# Designing an antibody Fv against a recombinase domain

The target is a resolvase/invertase-type recombinase catalytic domain-containing protein from the Patescibacteria group, or possibly one domain of it.

Target sequence: MENKNNNALVYARVGTGKQCGKSESIVGQIRSCSKQAEKDGYIVAEKISDSGSANNIRRLGLKKLIDSVRKNKIGMVYVRDHSRLSRNLGDYVSLLNLFAKHEVELRIVKKN

Starting design, with each chain numbered sequentially: VH: EVQLLESGGDLIQPGGSLRLSCAASGVDFSRADMSWVRQAPGKGLEWVSIIELGDDSDYADSVKGRFTISRDNSKNTLYLQMHSLRAEDTAVYYCARFRRVTGMDVWGKGTTVTVSS VL: DIVMTQSPSFLSASVGDRVTITCRASQGILGYLAWYQQKPGKAPKLLIQAARTLQSGVPSRFSGSGSGTEFTLTISSLQPEDFATYYCQQYFDDIFTFGQGTKVEIK

Modelled complex:
Amino acid sequence: MENKNNNALVYARVGTGKQCGKSESIVGQIRSCSKQAEKDGYIVAEKISDSGSANNIRRLGLKKLIDSVRKNKIGMVYVRDHSRLSRNLGDYVSLLNLFAKHEVELRIVKKN
Amino acid sequence: EVQLLESGGDLIQPGGSLRLSCAASGVDFSRADMSWVRQAPGKGLEWVSIIELGDDSDYADSVKGRFTISRDNSKNTLYLQMHSLRAEDTAVYYCARFRRVTGMDVWGKGTTVTVSS
Amino acid sequence: DIVMTQSPSFLSASVGDRVTITCRASQGILGYLAWYQQKPGKAPKLLIQAARTLQSGVPSRFSGSGSGTEFTLTISSLQPEDFATYYCQQYFDDIFTFGQGTKVEIK
Repeated sequence: MENKNNNALVYARVGTGKQCGKSESIVGQIRSCSKQAEKDGYIVAEKISDSGSANNIRRLGLKKLIDSVRKNKIGMVYVRDHSRLSRNLGDYVSLLNLFAKHEVELRIVKKN
Repeated sequence: EVQLLESGGDLIQPGGSLRLSCAASGVDFSRADMSWVRQAPGKGLEWVSIIELGDDSDYADSVKGRFTISRDNSKNTLYLQMHSLRAEDTAVYYCARFRRVTGMDVWGKGTTVTVSS
Repeated sequence: DIVMTQSPSFLSASVGDRVTITCRASQGILGYLAWYQQKPGKAPKLLIQAARTLQSGVPSRFSGSGSGTEFTLTISSLQPEDFATYYCQQYFDDIFTFGQGTKVEIK
């Protein structure tokens, strides 16, 4: 199935357990993912982030990501690693199936 | 209507070199990750190499240093340059389109490489 | 490398039977698991992506389940055209690996 949407979403997240990853850690994630998206030929249409405790706070950024996927606003999602999207195994499988259903691709931006 | 067609398979002696091609239609290579997968006679599938968007590439350990994946997006053509061929490289070589949330969703028909004395 | 182990390697069943093929990963792969069908003399065909999602045009008798390290392909009512070899594949890592395959024969 061909998704010709040239818009990408960059998603960044920090938790409470990494103190050295303050607001600059979100900035670093967004910068790296945006650079990769541009290298890949995508337009970065959305830059979304979540911060704070993932256990106690509804992830408003993740909800916006899901909404963008369901509304077919984007063709690609960039994250720094798998754990940015979810640490819950069941939730992760559900996200992959949502992306597949809406023909949204995913790229994990490697360090180096 | 995506179609992939491999070519360049041949009979070659150990130590030889060979270049496989995969012509694509109905797909925009500037938006695709592409992969080579091989299958030895009577055996299962073995991943060989991938080239991602931005031309990042990776290889199976069994071929690393001997094979090079590349592509020409203006020609919608994927390549596998093979050097120092060994008998264990004998296989049908498939090209496939890869997507991270999907896997290998389009496959070519394969081209046969036979490495024999 | 992530080792993918399929079970069984071979099975024989009657038309109408429920068939189950399992695939185990040597480490967690979340949901990055595909199932392929390959008929003799032909290229593999993607059946199931992301552990559970059927490809367009794949009959509804096929289903996938599982997450993490354990995955299952089920054919709810085996048909004569389902004679084939089935492969699982992880695509979690940058190095991809396939299971050894399960050959399904119709009695």

All structures and binding effects here come from computation, not experiment.

## The heavy loops and their light-chain neighbors

Problem: What do VH Gly54Ala/Phe98Val and VL Arg52Leu do to the starting design?

Solution: They are predicted to improve binding. In CDR-H2, VH Ala54 rests against target Lys39, which glycine only grazed. In CDR-L2, VL Leu52 keeps arginine's contact with target Val93 and adds Asn97, plausibly suiting this partly nonpolar helix. VH 98 makes no lasting contact either way, and VH Glu52 loses its salt bridge to target Lys110. No single mutation can be credited, and all carry forward in the best design so far.

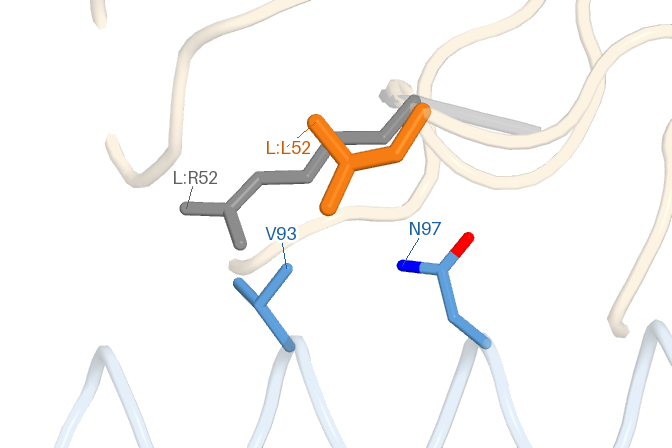
VL Arg52Leu beside target Val93 and Asn97, with the old side chain gray, the new one orange and target residues blue. In every panel, a dashed line is a polar contact in that particular model; some don't hold up in repeat predictions, and the text doesn't count them.

Problem: What happens if we add VH Ala54Asn/Arg100Val and VL Gly31Asp?

Solution: Predicted affinity decreases sharply. No reliable pose emerges, so we can only reason from the old contacts. VH Ala54 lay against target Lys39, and VH Arg100 made a backbone hydrogen bond to target Glu105. VL Asp31 may put a charge uncomfortably near target Val93 and Leu96.

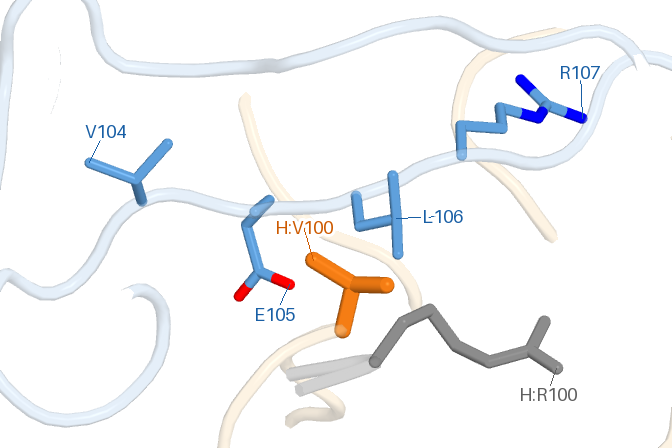
VH Arg100Val laid onto the earlier pose, near target Val104, Glu105, Leu106 and Arg107.

Problem: Back on the best design so far, how does VH Val27His/Arg31Glu/Arg99Tyr fare?

Solution: It is predicted to be very harmful. VH Arg31 had hydrogen-bonded to the backbone of target Asn5, while VH Arg99 paired with target Glu2 and touched Glu105. The pose changes, and none of the new residues holds a contact. Removing positive charge near those glutamates may contribute.

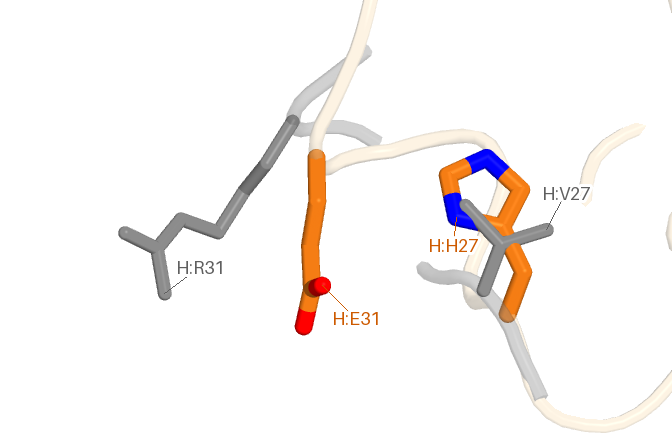
VH Arg31Glu and Val27His, with the old binder laid onto the new pose and no target residue close enough to draw.

## CDR-L1 and the helical face

Problem: What follows from VH Arg31Val with VL Leu30Val/Tyr32Leu?

Solution: This design is predicted to impair binding. The shorter VL Val30 no longer reaches target Leu89. VL Leu32 still touches target His82 and Leu96 but, lacking a hydroxyl, loses tyrosine's hydrogen bonds to target His82 and Tyr92. VH Val31 shifts from target Asn5 to Lys4, and VH Glu52 regains target Lys110, apparently without making up the loss.

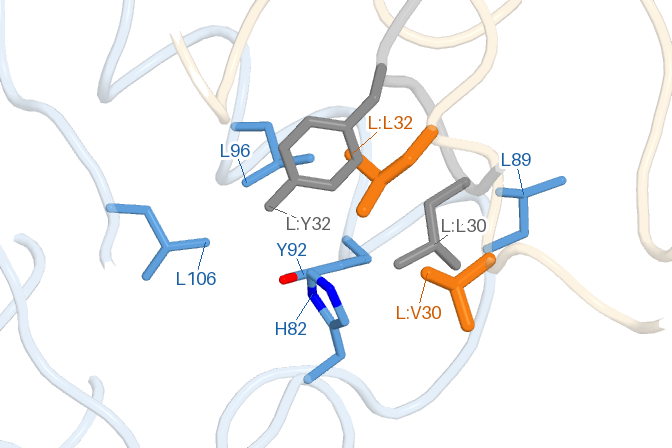
VL Tyr32Leu and Leu30Val beside target His82, Leu89, Tyr92, Leu96 and Leu106.

Problem: Would larger side chains, VL Leu30Tyr/Gly31Thr/Leu52Phe, suit this face?

Solution: Predicted affinity decreases greatly. VL Thr31 gains a firmer contact with target Val93, but VL Tyr30 loses target Leu89 and VL Phe52 loses target Asn97. Both smaller and larger residues at VL 30 miss target Leu89, suggesting that leucine's shape matters.

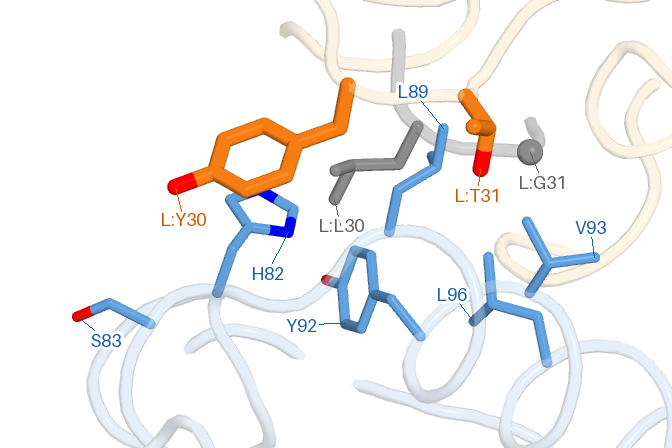
VL Leu30Tyr and Gly31Thr among target His82, Ser83, Leu89, Tyr92, Val93 and Leu96.

## CDR-H1, CDR-H2 and the facing target surface

Problem: What should we expect of VH Gly26His/Leu53Tyr/Asp56His with VL Ala50Ile?

Solution: The combination is predicted to be harmful. VH Tyr53 adds a hydrogen bond to target Asp40, and VL Ile50 keeps alanine's contacts, while VH His26 holds none. Although other contacts form, VH 56 and VH Glu52 lose their salt bridges to target Arg107, and VH Ala54 leaves target Lys39. Disturbing CDR-H2 this broadly may be the cost.

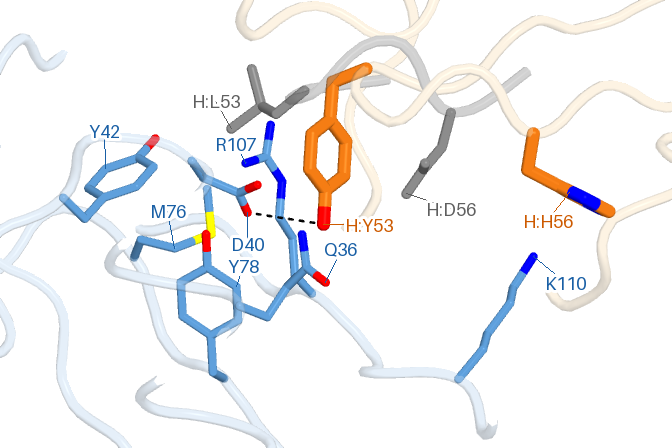
VH Leu53Tyr and Asp56His near target Asp40, Tyr42, Arg107 and Lys110.

Problem: And what of VH Val27Met/Arg31Leu/Glu52Tyr/Thr102Ser?

Solution: Predicted affinity increases. VH Leu31 leaves target Asn5 and nestles against Lys4, Asn6 and Tyr42, where an aromatic ring and lysine's hydrocarbon stem plausibly welcome it. VH Leu53 also reaches target Tyr42, and VH Val2 and Gly26 engage target Glu2. VH Met27, Tyr52 and Ser102 only brush the target.

The gain comes despite losing the VH 52 salt bridge and the VH 53 backbone hydrogen bond to target Arg107. The mutations share the credit, and this becomes the best design so far.

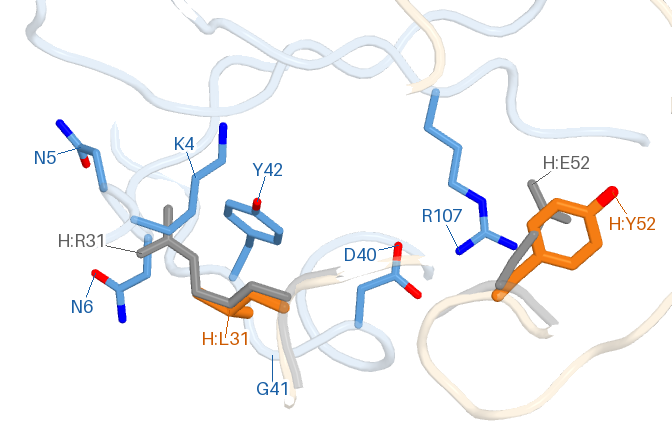
VH Arg31Leu and Glu52Tyr near target Lys4, Asn6, Tyr42 and Arg107.

Problem: From this new base, what does VH Asp28Lys/Leu31Glu/Arg97Asn do?

Solution: It is predicted to impair binding severely. No dependable pose is found. VH Asp28 had hydrogen-bonded to the backbone of target Lys4, and VH Arg97 had paired with target Glu2. Lysine might repel target Lys4, asparagine cannot form a salt bridge, and glutamate replaces the nonpolar leucine beside target Tyr42.

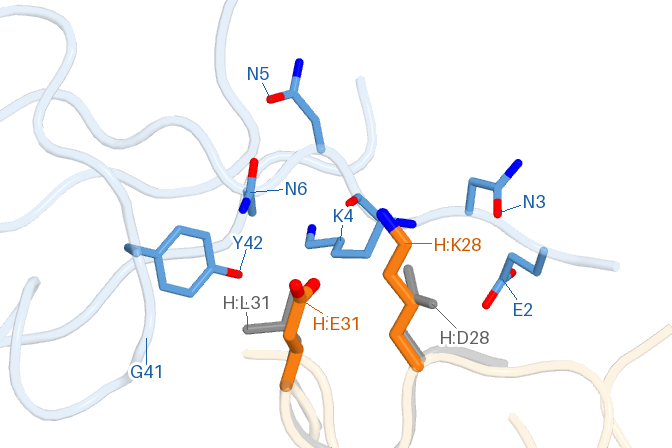
VH Leu31Glu and Asp28Lys laid onto the earlier pose, near target Glu2, Lys4, Asn6 and Tyr42.

Problem: How does VH Leu31Asp behave alongside VL Tyr32Lys/Leu52Ile?

Solution: Again predicted affinity decreases steeply. The complex cannot be placed with confidence. Charges replace VH Leu31, beside target Tyr42, and VL Tyr32, beside target His82, Tyr92 and Leu96. Burying either could be costly, and the effect of VL Ile52 cannot be separated.

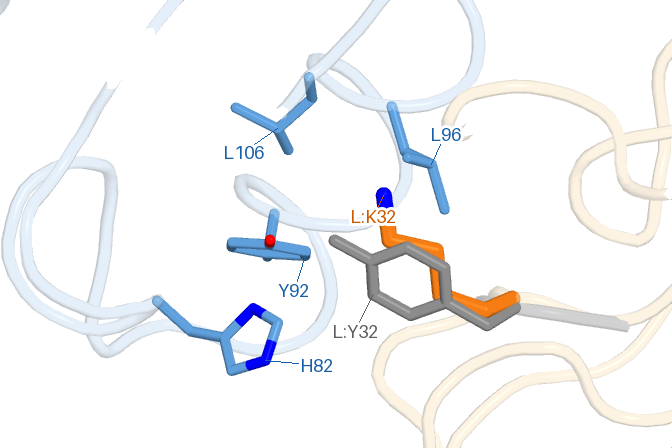
VL Tyr32Lys laid onto the earlier pose, beside target His82, Tyr92, Leu96 and Leu106.

Problem: What comes of VH Leu31Glu/Leu53Phe/Val98Pro/Ser102Ala?

Solution: These mutations are predicted to be very harmful. No trustworthy pose remains. Both leucines that met target Tyr42 are gone, and proline may distort CDR-H3, although VH 98 and 102 had scarcely met the target. Every design with an acid at VH 31 has fared much worse, always with other mutations present.

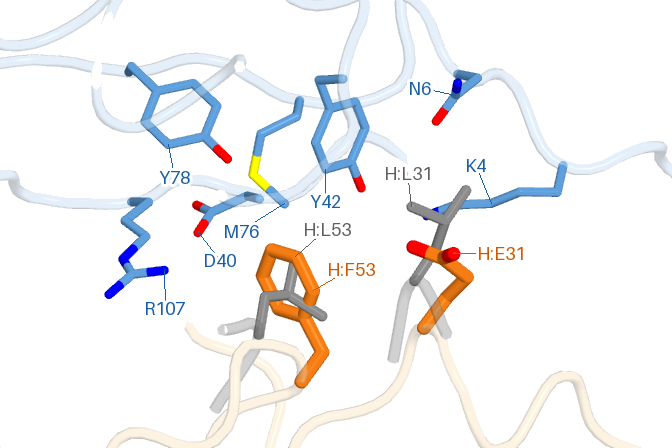
VH Leu31Glu and Leu53Phe near target Lys4, Asn6, Asp40 and Tyr42.

## CDR-H3 and the surrounding loops

Problem: What is the effect of VH Gly26His/Asp28Tyr/Val101Phe with VL Leu30Asn?

Solution: This set is predicted to impair binding greatly. Its pose is uncertain. VH Val101 had fitted among target Leu96, Phe99, Ala100, Glu105 and Leu106, where phenylalanine may be too large. VL Asn30 brings a polar group to the site beside target Leu89, and the CDR-H1 mutations may disturb backbone hydrogen bonds to target Glu2 and Lys4.

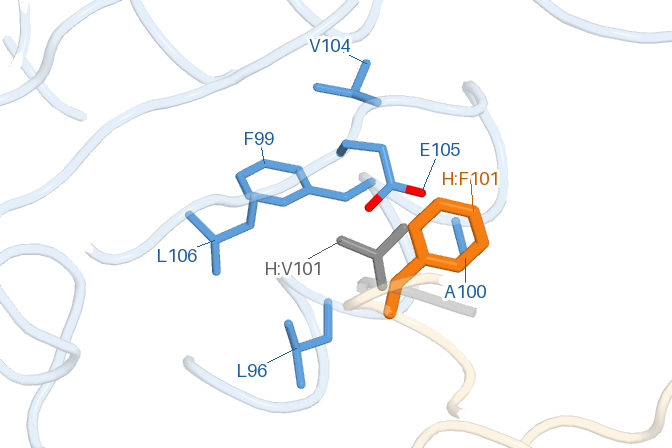
VH Val101Phe among target Leu96, Phe99, Ala100, Val104, Glu105 and Leu106.

Problem: Where does VH Tyr52Trp/Arg97Ile/Arg99Leu lead?

Solution: It leads to a large decrease in predicted affinity. Both arginines had formed salt bridges with target Glu2, and their nonpolar replacements hold no contact. The Fv adopts another pose, with VH Trp52 against target Arg70. The lost charges may have helped orient it.

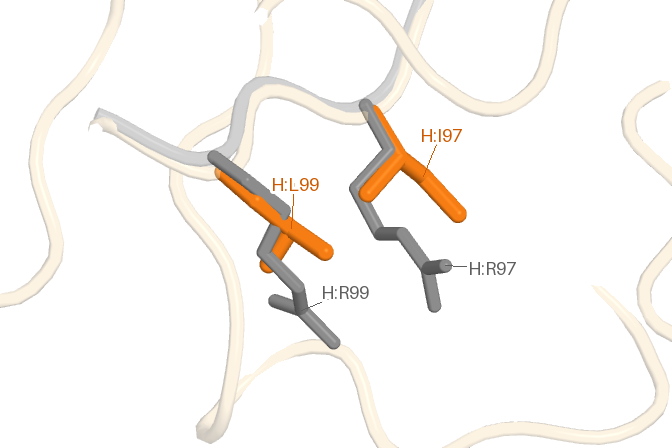
VH Arg99Leu and Arg97Ile, with the old binder laid onto the new pose and no target residue within drawing range.

Problem: How about VH Leu31Tyr/Arg100Gly/Ser102Glu?

Solution: This design is predicted to be harmful. The pose shifts, leaving VH Tyr31 and Glu102 without stable partners. VH 100, formerly against target Glu105, now only skims target Lys63 and Asp67. Glycine may loosen the loop, and tyrosine may not fit leucine's niche.

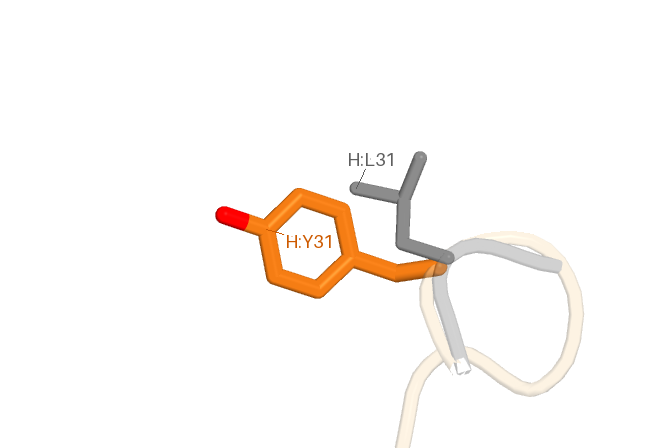
VH Leu31Tyr, with the old binder laid onto the new pose and no target residue near enough to show.

## The flanks of CDR-H1 and CDR-H2

Problem: What do we get from VH Gly26Val/Asp28Trp/Leu53Tyr with VL Gly31Ile?

Solution: Predicted affinity decreases drastically. No pose is convincing. Each mutation adds bulk: at VH 26 and 28 by target Glu2 and Lys4, at VH 53 by target Asp40 and Tyr42, and at VL 31 by target Val93 and Leu96. Crowding is plausible, but we cannot say where.

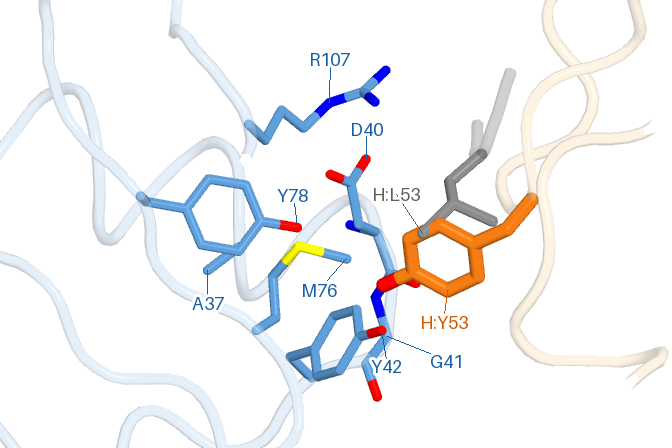
VH Leu53Tyr near target Asp40, Tyr42, Met76, Tyr78 and Arg107.

Problem: How does VH Ser30Leu/Tyr52Trp/Asp56Ala/Arg99Glu compare with the best design so far?

Solution: It is predicted to be far more harmful than helpful, with a large net loss. The pose changes, and VH Trp52 again meets target Arg70, while the other new residues hold no contact. The salt bridges from VH 56 to target Arg107 and from VH 99 to target Glu2 vanish. In the old pose, VH Glu99 would probably repel target Glu2 and Glu105.

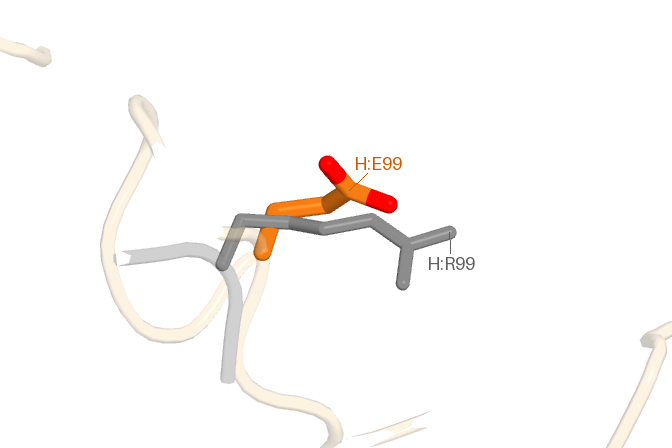
VH Arg99Glu, with the old binder laid onto the new pose and no target residue close enough to appear.

Problem: What does VH Asp28Thr/Asp56Gln/Asp58Tyr do?

Solution: It is predicted to improve binding. VH Gln56 trades the salt bridge to target Arg107 for a hydrogen bond. VH Thr28 gives up its hydrogen bond to target Lys4 and lightly touches the target's N-terminus, while VH 58 still has no steady partner. VH Leu31 gains target Gly41, but VH Arg100 approaches the like charge of target Arg107. These contacts do not readily explain the gain. All three mutations are kept.

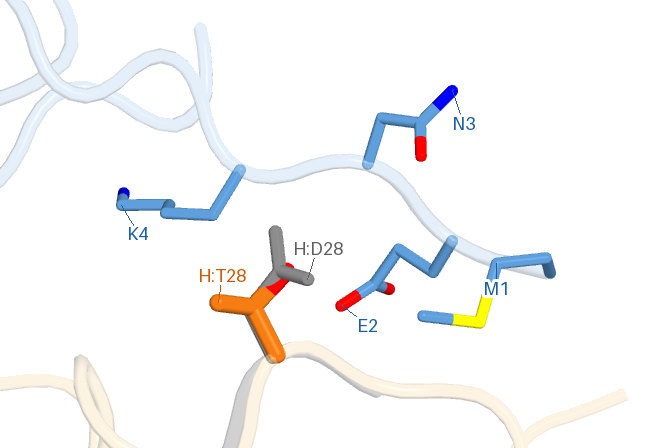
VH Asp28Thr beside target Met1, Glu2, Asn3 and Lys4.

## The whole interface

The best design overall carries VH Val27Met/Asp28Thr/Arg31Leu/Glu52Tyr/Gly54Ala/Asp56Gln/Asp58Tyr/Phe98Val/Thr102Ser and VL Arg52Leu. It is predicted to bind far better than the start, with a confidently modelled interface.

Final design: VH: EVQLLESGGDLIQPGGSLRLSCAASGMTFSLADMSWVRQAPGKGLEWVSIIYLADQSYYADSVKGRFTISRDNSKNTLYLQMHSLRAEDTAVYYCARVRRVSGMDVWGKGTTVTVSS VL: DIVMTQSPSFLSASVGDRVTITCRASQGILGYLAWYQQKPGKAPKLLIQAALTLQSGVPSRFSGSGSGTEFTLTISSLQPEDFATYYCQQYFDDIFTFGQGTKVEIK

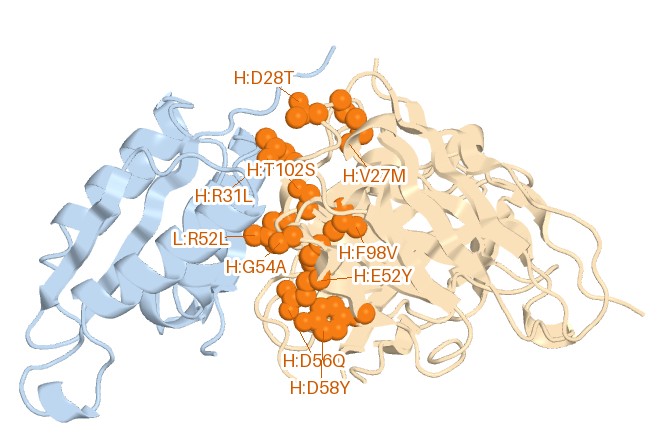
The final complex, with the target pale blue, the binder pale orange and side chains that differ from the start as orange spheres.

What does this target want? Since no mutation was tried alone, each preference is an inference. The predictions favor moderately sized nonpolar side chains: VH Val101 among target Leu96, Phe99 and Leu106, VH Leu31 and Leu53 around target Tyr42, and a small VH Ala54 by target Lys39. On the helical face, they favor VL Leu30 reaching target Leu89, VL Leu52 by target Val93 and Asn97, and VL Tyr32 offering a ring and hydroxyl to target Tyr92.

Among polar contacts, the predictions favor VH Arg97 and Arg99 facing target Glu2, and a hydrogen-bonding partner at VH 56 for target Arg107, which need not be charged. The best design also keeps VL Asp94 paired with target Lys110, though that position was never varied.

The predictions favor keeping glycine at VH 26 and VL 31 and arginine at VH 100. They weigh against acids at VH 31, tryptophan at VH 52, and aromatic rings in place of the closely fitting leucines and valine.